Student: This antibody Fv covers a mostly helical surface, with a few loop residues, on a Pseudomonas HPt (histidine-containing phosphotransfer) domain-containing protein.

The target is: MSGLKLIDEAVLERLAAETSNAMLERMINMFVLEAQRRMDAMLGKLAEMDCHGVEDEAHTLKSNAATFGANQLSALARELELACKRLDKERVAQLLPETEETLQETLAVYRQRFNIKQSA

The starting binder is: VH: QVQLKESGPGILQPSQTLSLTCSFSGFSFRPDDDAISWIRQPSGKGLEWLAHIWSDDDKSYNPSLKSRLKISKDTSNNQVFLKITSVDTADTATYYCVQPKGSYWGQGTSVTVSS VL: DIVLTQSPGSLAVSLGQRATISCRASESLNEYIEYYVHWYQQKPGQPPKLLIYRNDIRASGIPDRFSGSGSRTDFTLTINPVEADDVATYYCQQLDFVQMTFGAGTKLEIK

Co-folded model of the target and the binder:
Amino acid sequence: MSGLKLIDEAVLERLAAETSNAMLERMINMFVLEAQRRMDAMLGKLAEMDCHGVEDEAHTLKSNAATFGANQLSALARELELACKRLDKERVAQLLPETEETLQETLAVYRQRFNIKQSA
Amino acid sequence: QVQLKESGPGILQPSQTLSLTCSFSGFSFRPDDDAISWIRQPSGKGLEWLAHIWSDDDKSYNPSLKSRLKISKDTSNNQVFLKITSVDTADTATYYCVQPKGSYWGQGTSVTVSS
Amino acid sequence: DIVLTQSPGSLAVSLGQRATISCRASESLNEYIEYYVHWYQQKPGQPPKLLIYRNDIRASGIPDRFSGSGSRTDFTLTINPVEADDVATYYCQQLDFVQMTFGAGTKLEIK
């Protein structure tokens, strides 16, 4: 985690240049909503002792976070995925609070920089 | 159809070791993330979780009781076991085995520790 | 460690009225996690029966007069309308792979 940016601005600039500012804003809106839904789903899967379900959500969050430059969040999601593959329930339970905290910090940066629709 | 049945000694003396067996059917204890839990309930009181065991033999215990608890399994016979050492009258309860993922509960087995 | 505080410890409700049972999780080491709560009904001589899982999803076969709500640390089970068959003790429960925690229970009686 040391040395990783919360948000890699160069990734966002490249995405805007490859598409448009309006398209990037739309993509970030979808990412913000989906990332929160995946976090909630991981907590629900944990409450049902579904380690495989947590693994699946972490895998997708890892890829989506990387796509939008959320490098700290992506790294934590990777650690979560690996802990689930090992069936390391104690490690998963330790990583989830850290992942939630980093998610909220990450989404706050996106909400500050983009016009984000509030979750219903 | 998932079924669980507890068995135990019924009555034992203080300082003895309580040995409980959970026999189950209707699901495979495969190396996915299936688990069996032990929960107890003193008469007229609330529910207290004791331990989990997963199919990969990972275990967790109630921290306040951990030094007295040992959970194990025999996968080939579809059984899970719980031992509680150094029992006293506070261990008098109905003991349940549970598959938490599907919320399947056994009928429970009554254990009395008589002084 | 999470503590689940149920209130009230007991309540008496007239047939046809609403019963409301509260479960509050302590805000201790996991202020950043919003844990899910499950609700159980237990009648004398029987094991607990799942009513509501993950805060607000009714288990299979549970009538819609049982509902759950809440988030973060405050959770509610609502029974509306109360019927005679609902006389039981109700428990909230939380699980996180590693530990399972129950509230102390709420006994429902008919006036």
């Amino acid at each position: 985690m040391s040395g990783l940016k919360l948000i890699d601005e160069a990734v966002l600039e490249r995405l805007a240049a490859e598409t448009s500012n309006a398209m990037l804003e739309r993509m970030i809106n979808m990412f913000v909503l989906e990332a929160q839904r995946r976090m909630d789903a991981m907590l629900g899967k944990l409450a049902e002792m579904d380690c495989h379900g947590v693994e699946d959500e972490a895998h997708t969050l890892k890829s989506n976070a990387a796509t939008f430059g959320a490098n700290q969040l992506s790294a934590l999601a990777r650690e979560l995925e690996l802990a689930c593959k090992r069936l390391d329930k104690e490690r998963v339970a330790q990583l989830l609070p850290e992942t939630e905290e980093t998610l909220q910090e990450t989404l706050a940066v996106y909400r500050q920089r983009f016009n984000i629709k509030q979750s219903a | 159809q998932v079924q669980l049945k507890e068995s135990g000694p019924g009555i034992l003396q203080p300082s003895q070791t309580l040995s409980l067996t959970c026999s189950f059917s209707g699901f495979s204890f495969r190396p996915d993330d299936d688990a069996i839990s032990w929960i107890r309930q003193p008469s007229g009181k609330g529910l207290e979780w004791l331990a989990h065991i997963w199919s990969d033999d990972d275990k967790s215990y109630n921290p306040s009781l951990k030094s007295r608890l040992k959970i194990s399994k025999d996968t080939s016979n579809n059984q899970v076991f719980l031992k509680i050492t150094s029992v006293d009258t506070a261990d008098t309860a109905t003991y349940y085995c549970v598959q938490p993922k599907g919320s399947y509960w056994g009928q429970g087995t009554s254990v009395t520790v008589s002084s | 460690d999470i503590v689940l505080t149920q209130s009230p410890g007991s309540l008496a409700v007239s047939l046809g009225q609403r019963a409301t049972i509260s479960c509050r999780a302590s805000e201790s080491l996991n202020e950043y996690i919003e844990y899910y709560v499950h609700w159980y009904q237990q009648k004398p001589g029987q094991p607990p029966k799942l009513l509501i899982y993950r805060n607000d999803i009714r288990a299979s076969g549970i009538p819609d007069r049982f509902s759950g709500s809440g988030s973060r640390t405050d959770f509610t089970l609502t029974i509306n309308p109360v019927e005679a068959d609902d006389v039981a003790t109700y428990y909230c429960q939380q699980l996180d792979f590693v530990q399972m925690t129950f509230g102390a229970g709420t006994k429902l009686e008919i006036k």

How should I read each swap?

Tutor: Compare each variant with the parent sequence, the best so far. Structures and effects alike come from a model's assessment of the interface, not from measurement. HC and LC mark the binder's heavy and light chains, numbered sequentially along each; unmarked residues are the target's.

Student: First comes LC F97R. In CDR-L3, LC Phe97 rests against Leu46, Met49, Asp50, Cys51, Lys89 and Val92.

Tutor: The variant is predicted to bind far worse, and has no reliable pose. This largely nonpolar pocket probably resists burying a charge, especially beside Lys89.

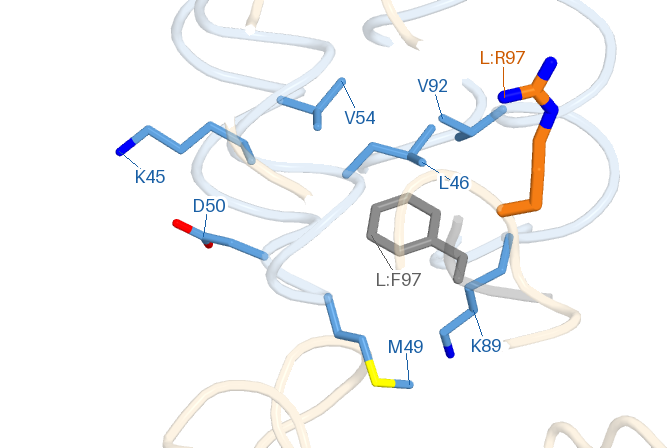
LC F97R laid onto the parent's pose near Leu46, Met49 and Val92, with the old side chain gray, the new one orange and target residues blue. Dashes in these pictures mark polar contacts in a single prediction; the text counts only contacts that most of the models share.

Student: What about LC F97L, in that same pocket?

Tutor: That is predicted to be harmless, with no real gain, so the parent sequence stands. Leucine keeps every contact except Asp50, suggesting that hydrophobic bulk matters more here than an aromatic ring.

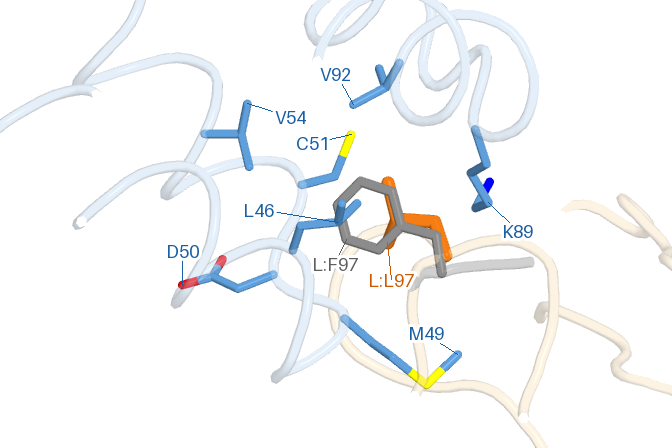
LC F97L with Leu46, Met49, Cys51 and Val92.

Student: HC Asp33, in CDR-H1, sits near Asp50. What does HC D33N do?

Tutor: It is predicted to bind better and becomes the parent sequence. Asparagine only grazes Met49, Asp50, Cys51 and His52, so the likely benefit is relief from repulsion between two negative charges.

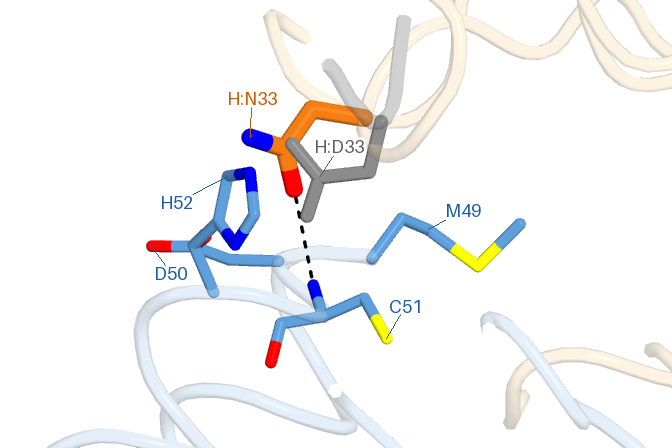
HC D33N with Met49, Asp50, Cys51 and His52.

Student: Next, HC K101R comes with LC D96M. HC Lys101, in CDR-H3, brushes Glu48 and Met49, while LC Asp96, in CDR-L3, lies against Leu46.

Tutor: The pair is predicted to be very harmful. No dependable pose emerges, and with two swaps, neither can be singled out.

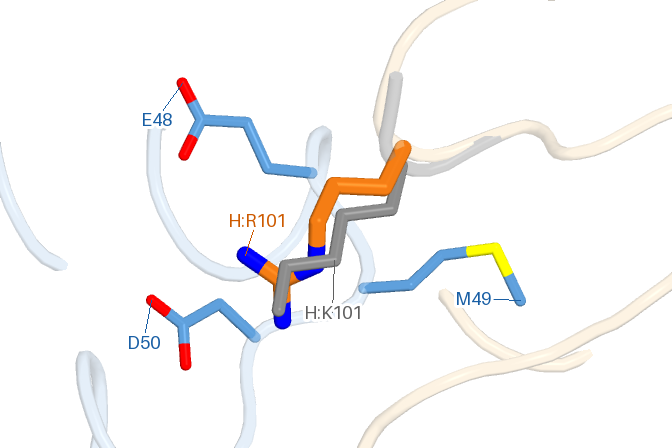
HC K101R with Glu48, Met49 and Asp50.

Student: And HC D32Y? HC Asp32, in CDR-H1, touches and hydrogen-bonds to the target's His52.

Tutor: This variant is predicted to bind worse. Tyrosine hardly reaches that histidine, and its bulk apparently cannot make up for the lost hydrogen bond.

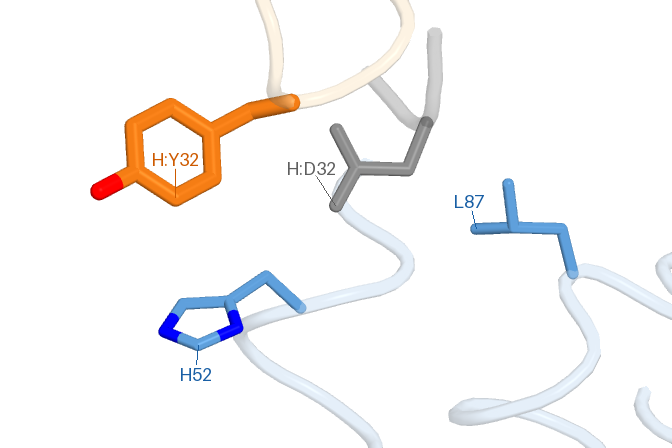
HC D32Y with the target's His52 and Leu87.

Student: In CDR-H2, HC Asp58 leans on Lys89 and forms a salt bridge with it. How does HC D58G fare?

Tutor: The swap is predicted to be harmful. Glycine makes no lasting target contact, so losing the charge pair is the likely cost, perhaps along with a floppier backbone.

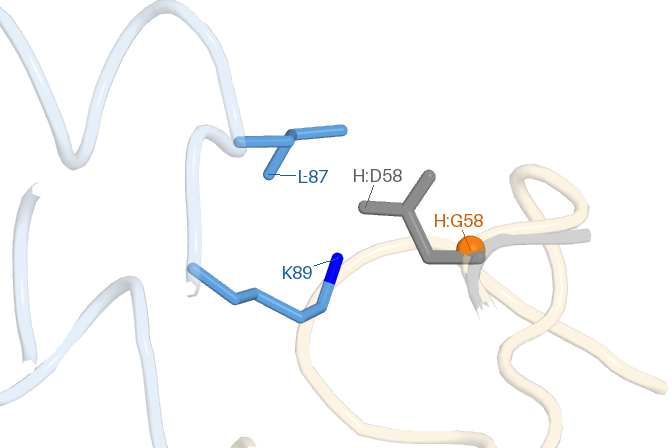
HC D58G with Leu87 and Lys89.

Student: LC D96E lengthens the acid that lies against Leu46. What happens?

Tutor: It is predicted to bind much worse, with no trustworthy pose. The charge is unchanged, so space or loop shape may be the issue, but that one contact doesn't explain so large an effect.

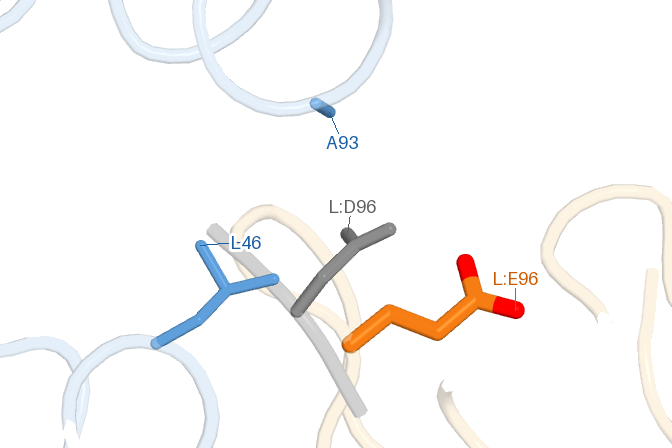
LC D96E with Leu46 and Ala93.

Student: Now take HC A35V with LC E34R. HC Ala35, in CDR-H1, just brushes Met49. LC Glu34, in CDR-L1, touches Glu100 and makes a backbone hydrogen bond to it, though both are negative.

Tutor: Together they are predicted to be helpful, and both enter the parent sequence. HC Val35 now packs against Met49, as does HC Lys101. LC Arg34 forms salt bridges with Asp40 and Glu100 and lies along Leu43. Snugger packing and repulsion turned into attraction could each contribute; their shares are unknown.

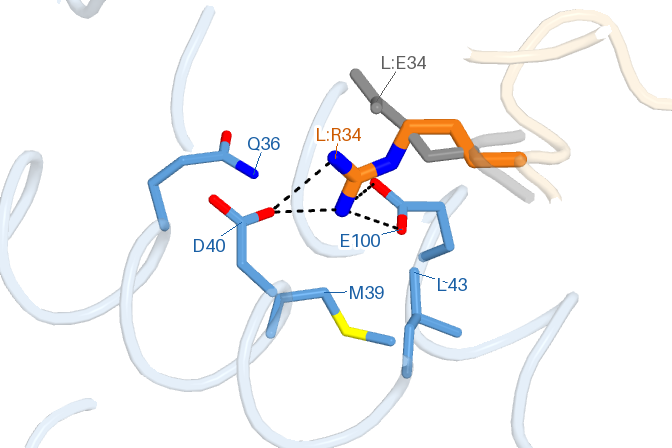
LC E34R with Asp40, Leu43 and Glu100.

Student: Suppose HC V35N is combined with HC K101R. Both existing residues press on Met49.

Tutor: That variant is predicted to bind far worse, and its placement is uncertain. A polar amide may suit the methionine poorly, though the arginine could also be responsible.

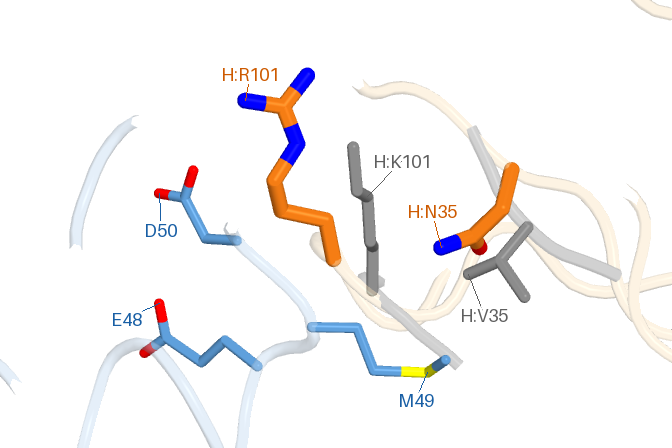
HC V35N and HC K101R with Glu48, Met49 and Asp50.

Student: What of HC V35W alone, replacing the valine against Met49?

Tutor: It is predicted to be strongly harmful, leaving no convincing pose. Alanine and valine both fit, so tryptophan is probably too large for the space.

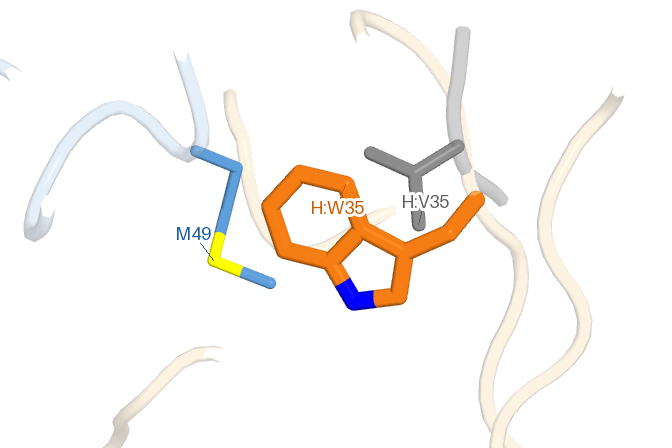
HC V35W with Met49.

Student: LC Ile33, in CDR-L1, touches Pro97 in the starting design but has no consistent contact in the current parent sequence. What does LC I33Q bring?

Tutor: The variant is predicted to bind better and takes over as the parent sequence. Glutamine settles against Pro97. Its longer, flexible side chain may reach the proline while leaving the polar tip in water.

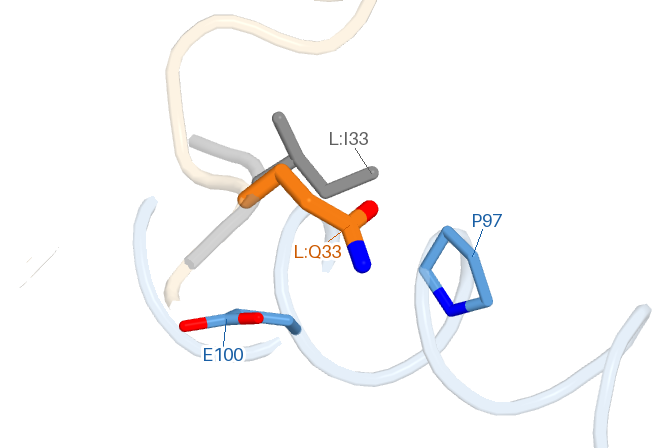
LC I33Q with Pro97 and Glu100.

Student: How about LC H38D? LC His38, at the end of CDR-L1, sits against Ala47 and hydrogen-bonds to its backbone.

Tutor: This is predicted to be very harmful, and the model finds no firm pose. Aspartate is shorter and cannot normally donate a hydrogen bond, so it plausibly loses that link while bringing negative charge near Glu48.

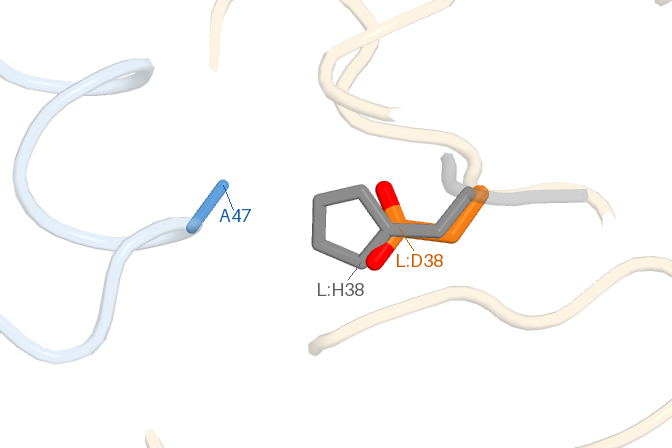
LC H38D laid onto the parent's pose beside Ala47.

Student: HC Pro100, in CDR-H3, also contacts Met49. What follows from HC P100E?

Tutor: The variant is predicted to bind much worse, without a reliable pose. Glutamate would put charge against a nonpolar side chain and remove proline's constraint on the loop; either could matter.

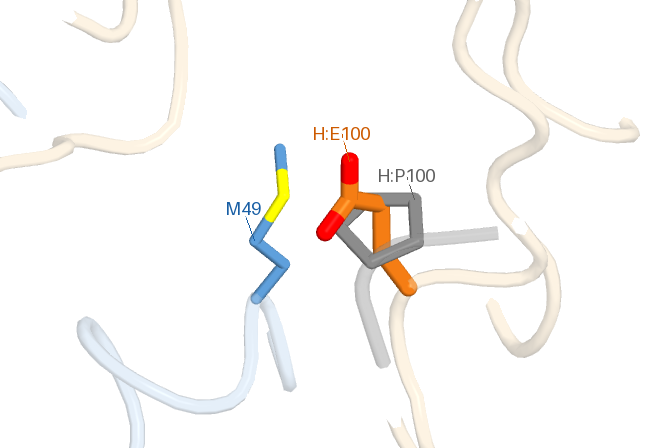
HC P100E with Met49.

Student: Consider HC W54Y with HC D58S, both in CDR-H2. HC Trp54 spans Met49 and Lys89, and HC Asp58 has its salt bridge to Lys89.

Tutor: The combination is predicted to be harmful. Tyrosine keeps Lys89 but loses Met49, and serine offers Lys89 a hydrogen bond instead of a charge pair. Both losses may count.

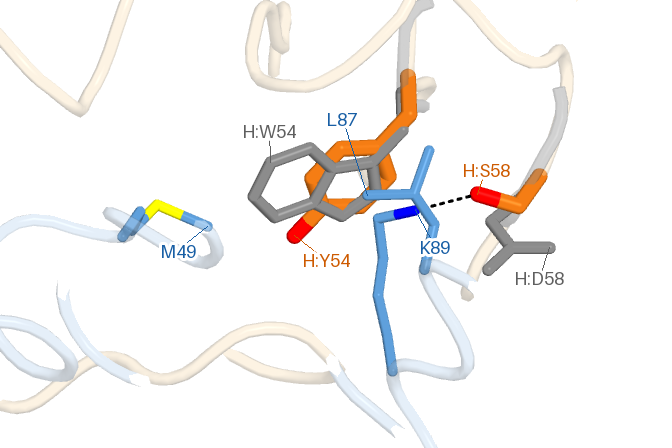
HC W54Y and HC D58S with Met49, Leu87 and Lys89.

Student: And HC W54Y with HC K101R? The tryptophan covers Met49 and Lys89, while the lysine now only skims Glu48 and Met49.

Tutor: This one is predicted to bind worse. Tyrosine again loses Met49, although arginine touches Met49 and forms a salt bridge with Asp50. That hints at the smaller ring as the cost, but neither swap is tested alone. Since HC Arg101 allows a pose here, its earlier partners, LC D96M and HC V35N, look more suspect.

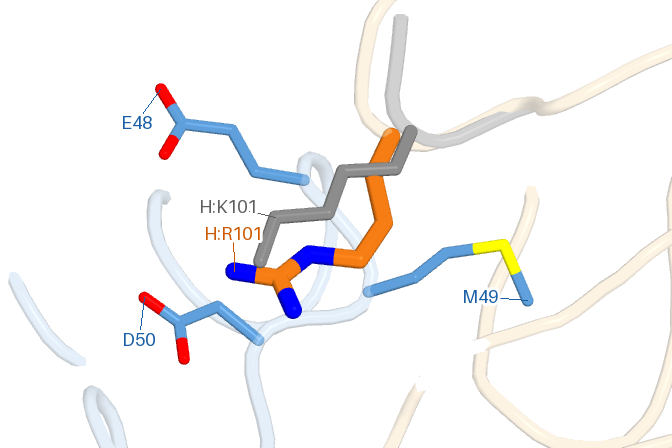
HC K101R with Glu48, Met49 and Asp50.

Student: Which design comes out best overall?

Tutor: The one carrying HC D33N, HC A35V, LC I33Q and LC E34R. It is predicted to bind far better than the start, with a confidently modelled interface.

Its sequence is: VH: QVQLKESGPGILQPSQTLSLTCSFSGFSFRPDNDVISWIRQPSGKGLEWLAHIWSDDDKSYNPSLKSRLKISKDTSNNQVFLKITSVDTADTATYYCVQPKGSYWGQGTSVTVSS VL: DIVLTQSPGSLAVSLGQRATISCRASESLNEYQRYYVHWYQQKPGQPPKLLIYRNDIRASGIPDRFSGSGSRTDFTLTINPVEADDVATYYCQQLDFVQMTFGAGTKLEIK

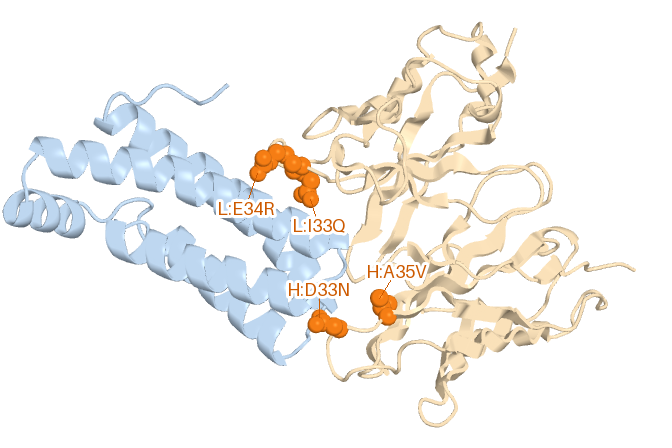
The final complex, with the target pale blue, the binder pale orange and side chains that differ from the start as orange spheres.

Student: So what does this target want from a binder?

Tutor: The predictions favor a close, nonpolar fit around Met49: a small hydrophobic residue at HC 35, tryptophan at HC 54 and proline at HC 100. The adjoining Leu46 and Val92 pocket takes phenylalanine or leucine at LC 97.

Around that core, they favor matched polar partners: aspartates at HC 56 and HC 58 for Lys89, aspartate at HC 32 for the target's His52, and histidine at LC 38 for the Ala47 backbone. The acidic surface suits neutral asparagine at HC 33 and, seemingly, arginine at LC 34, while glutamine at LC 33 meets Pro97. LC Tyr36 and LC Arg54 also engage the Asp40 to Glu48 stretch, though neither is varied.

The predictions argue against charge at HC 100 or LC 97, a bulky ring at HC 35, lengthening LC Asp96, and acids that face the target's own acids.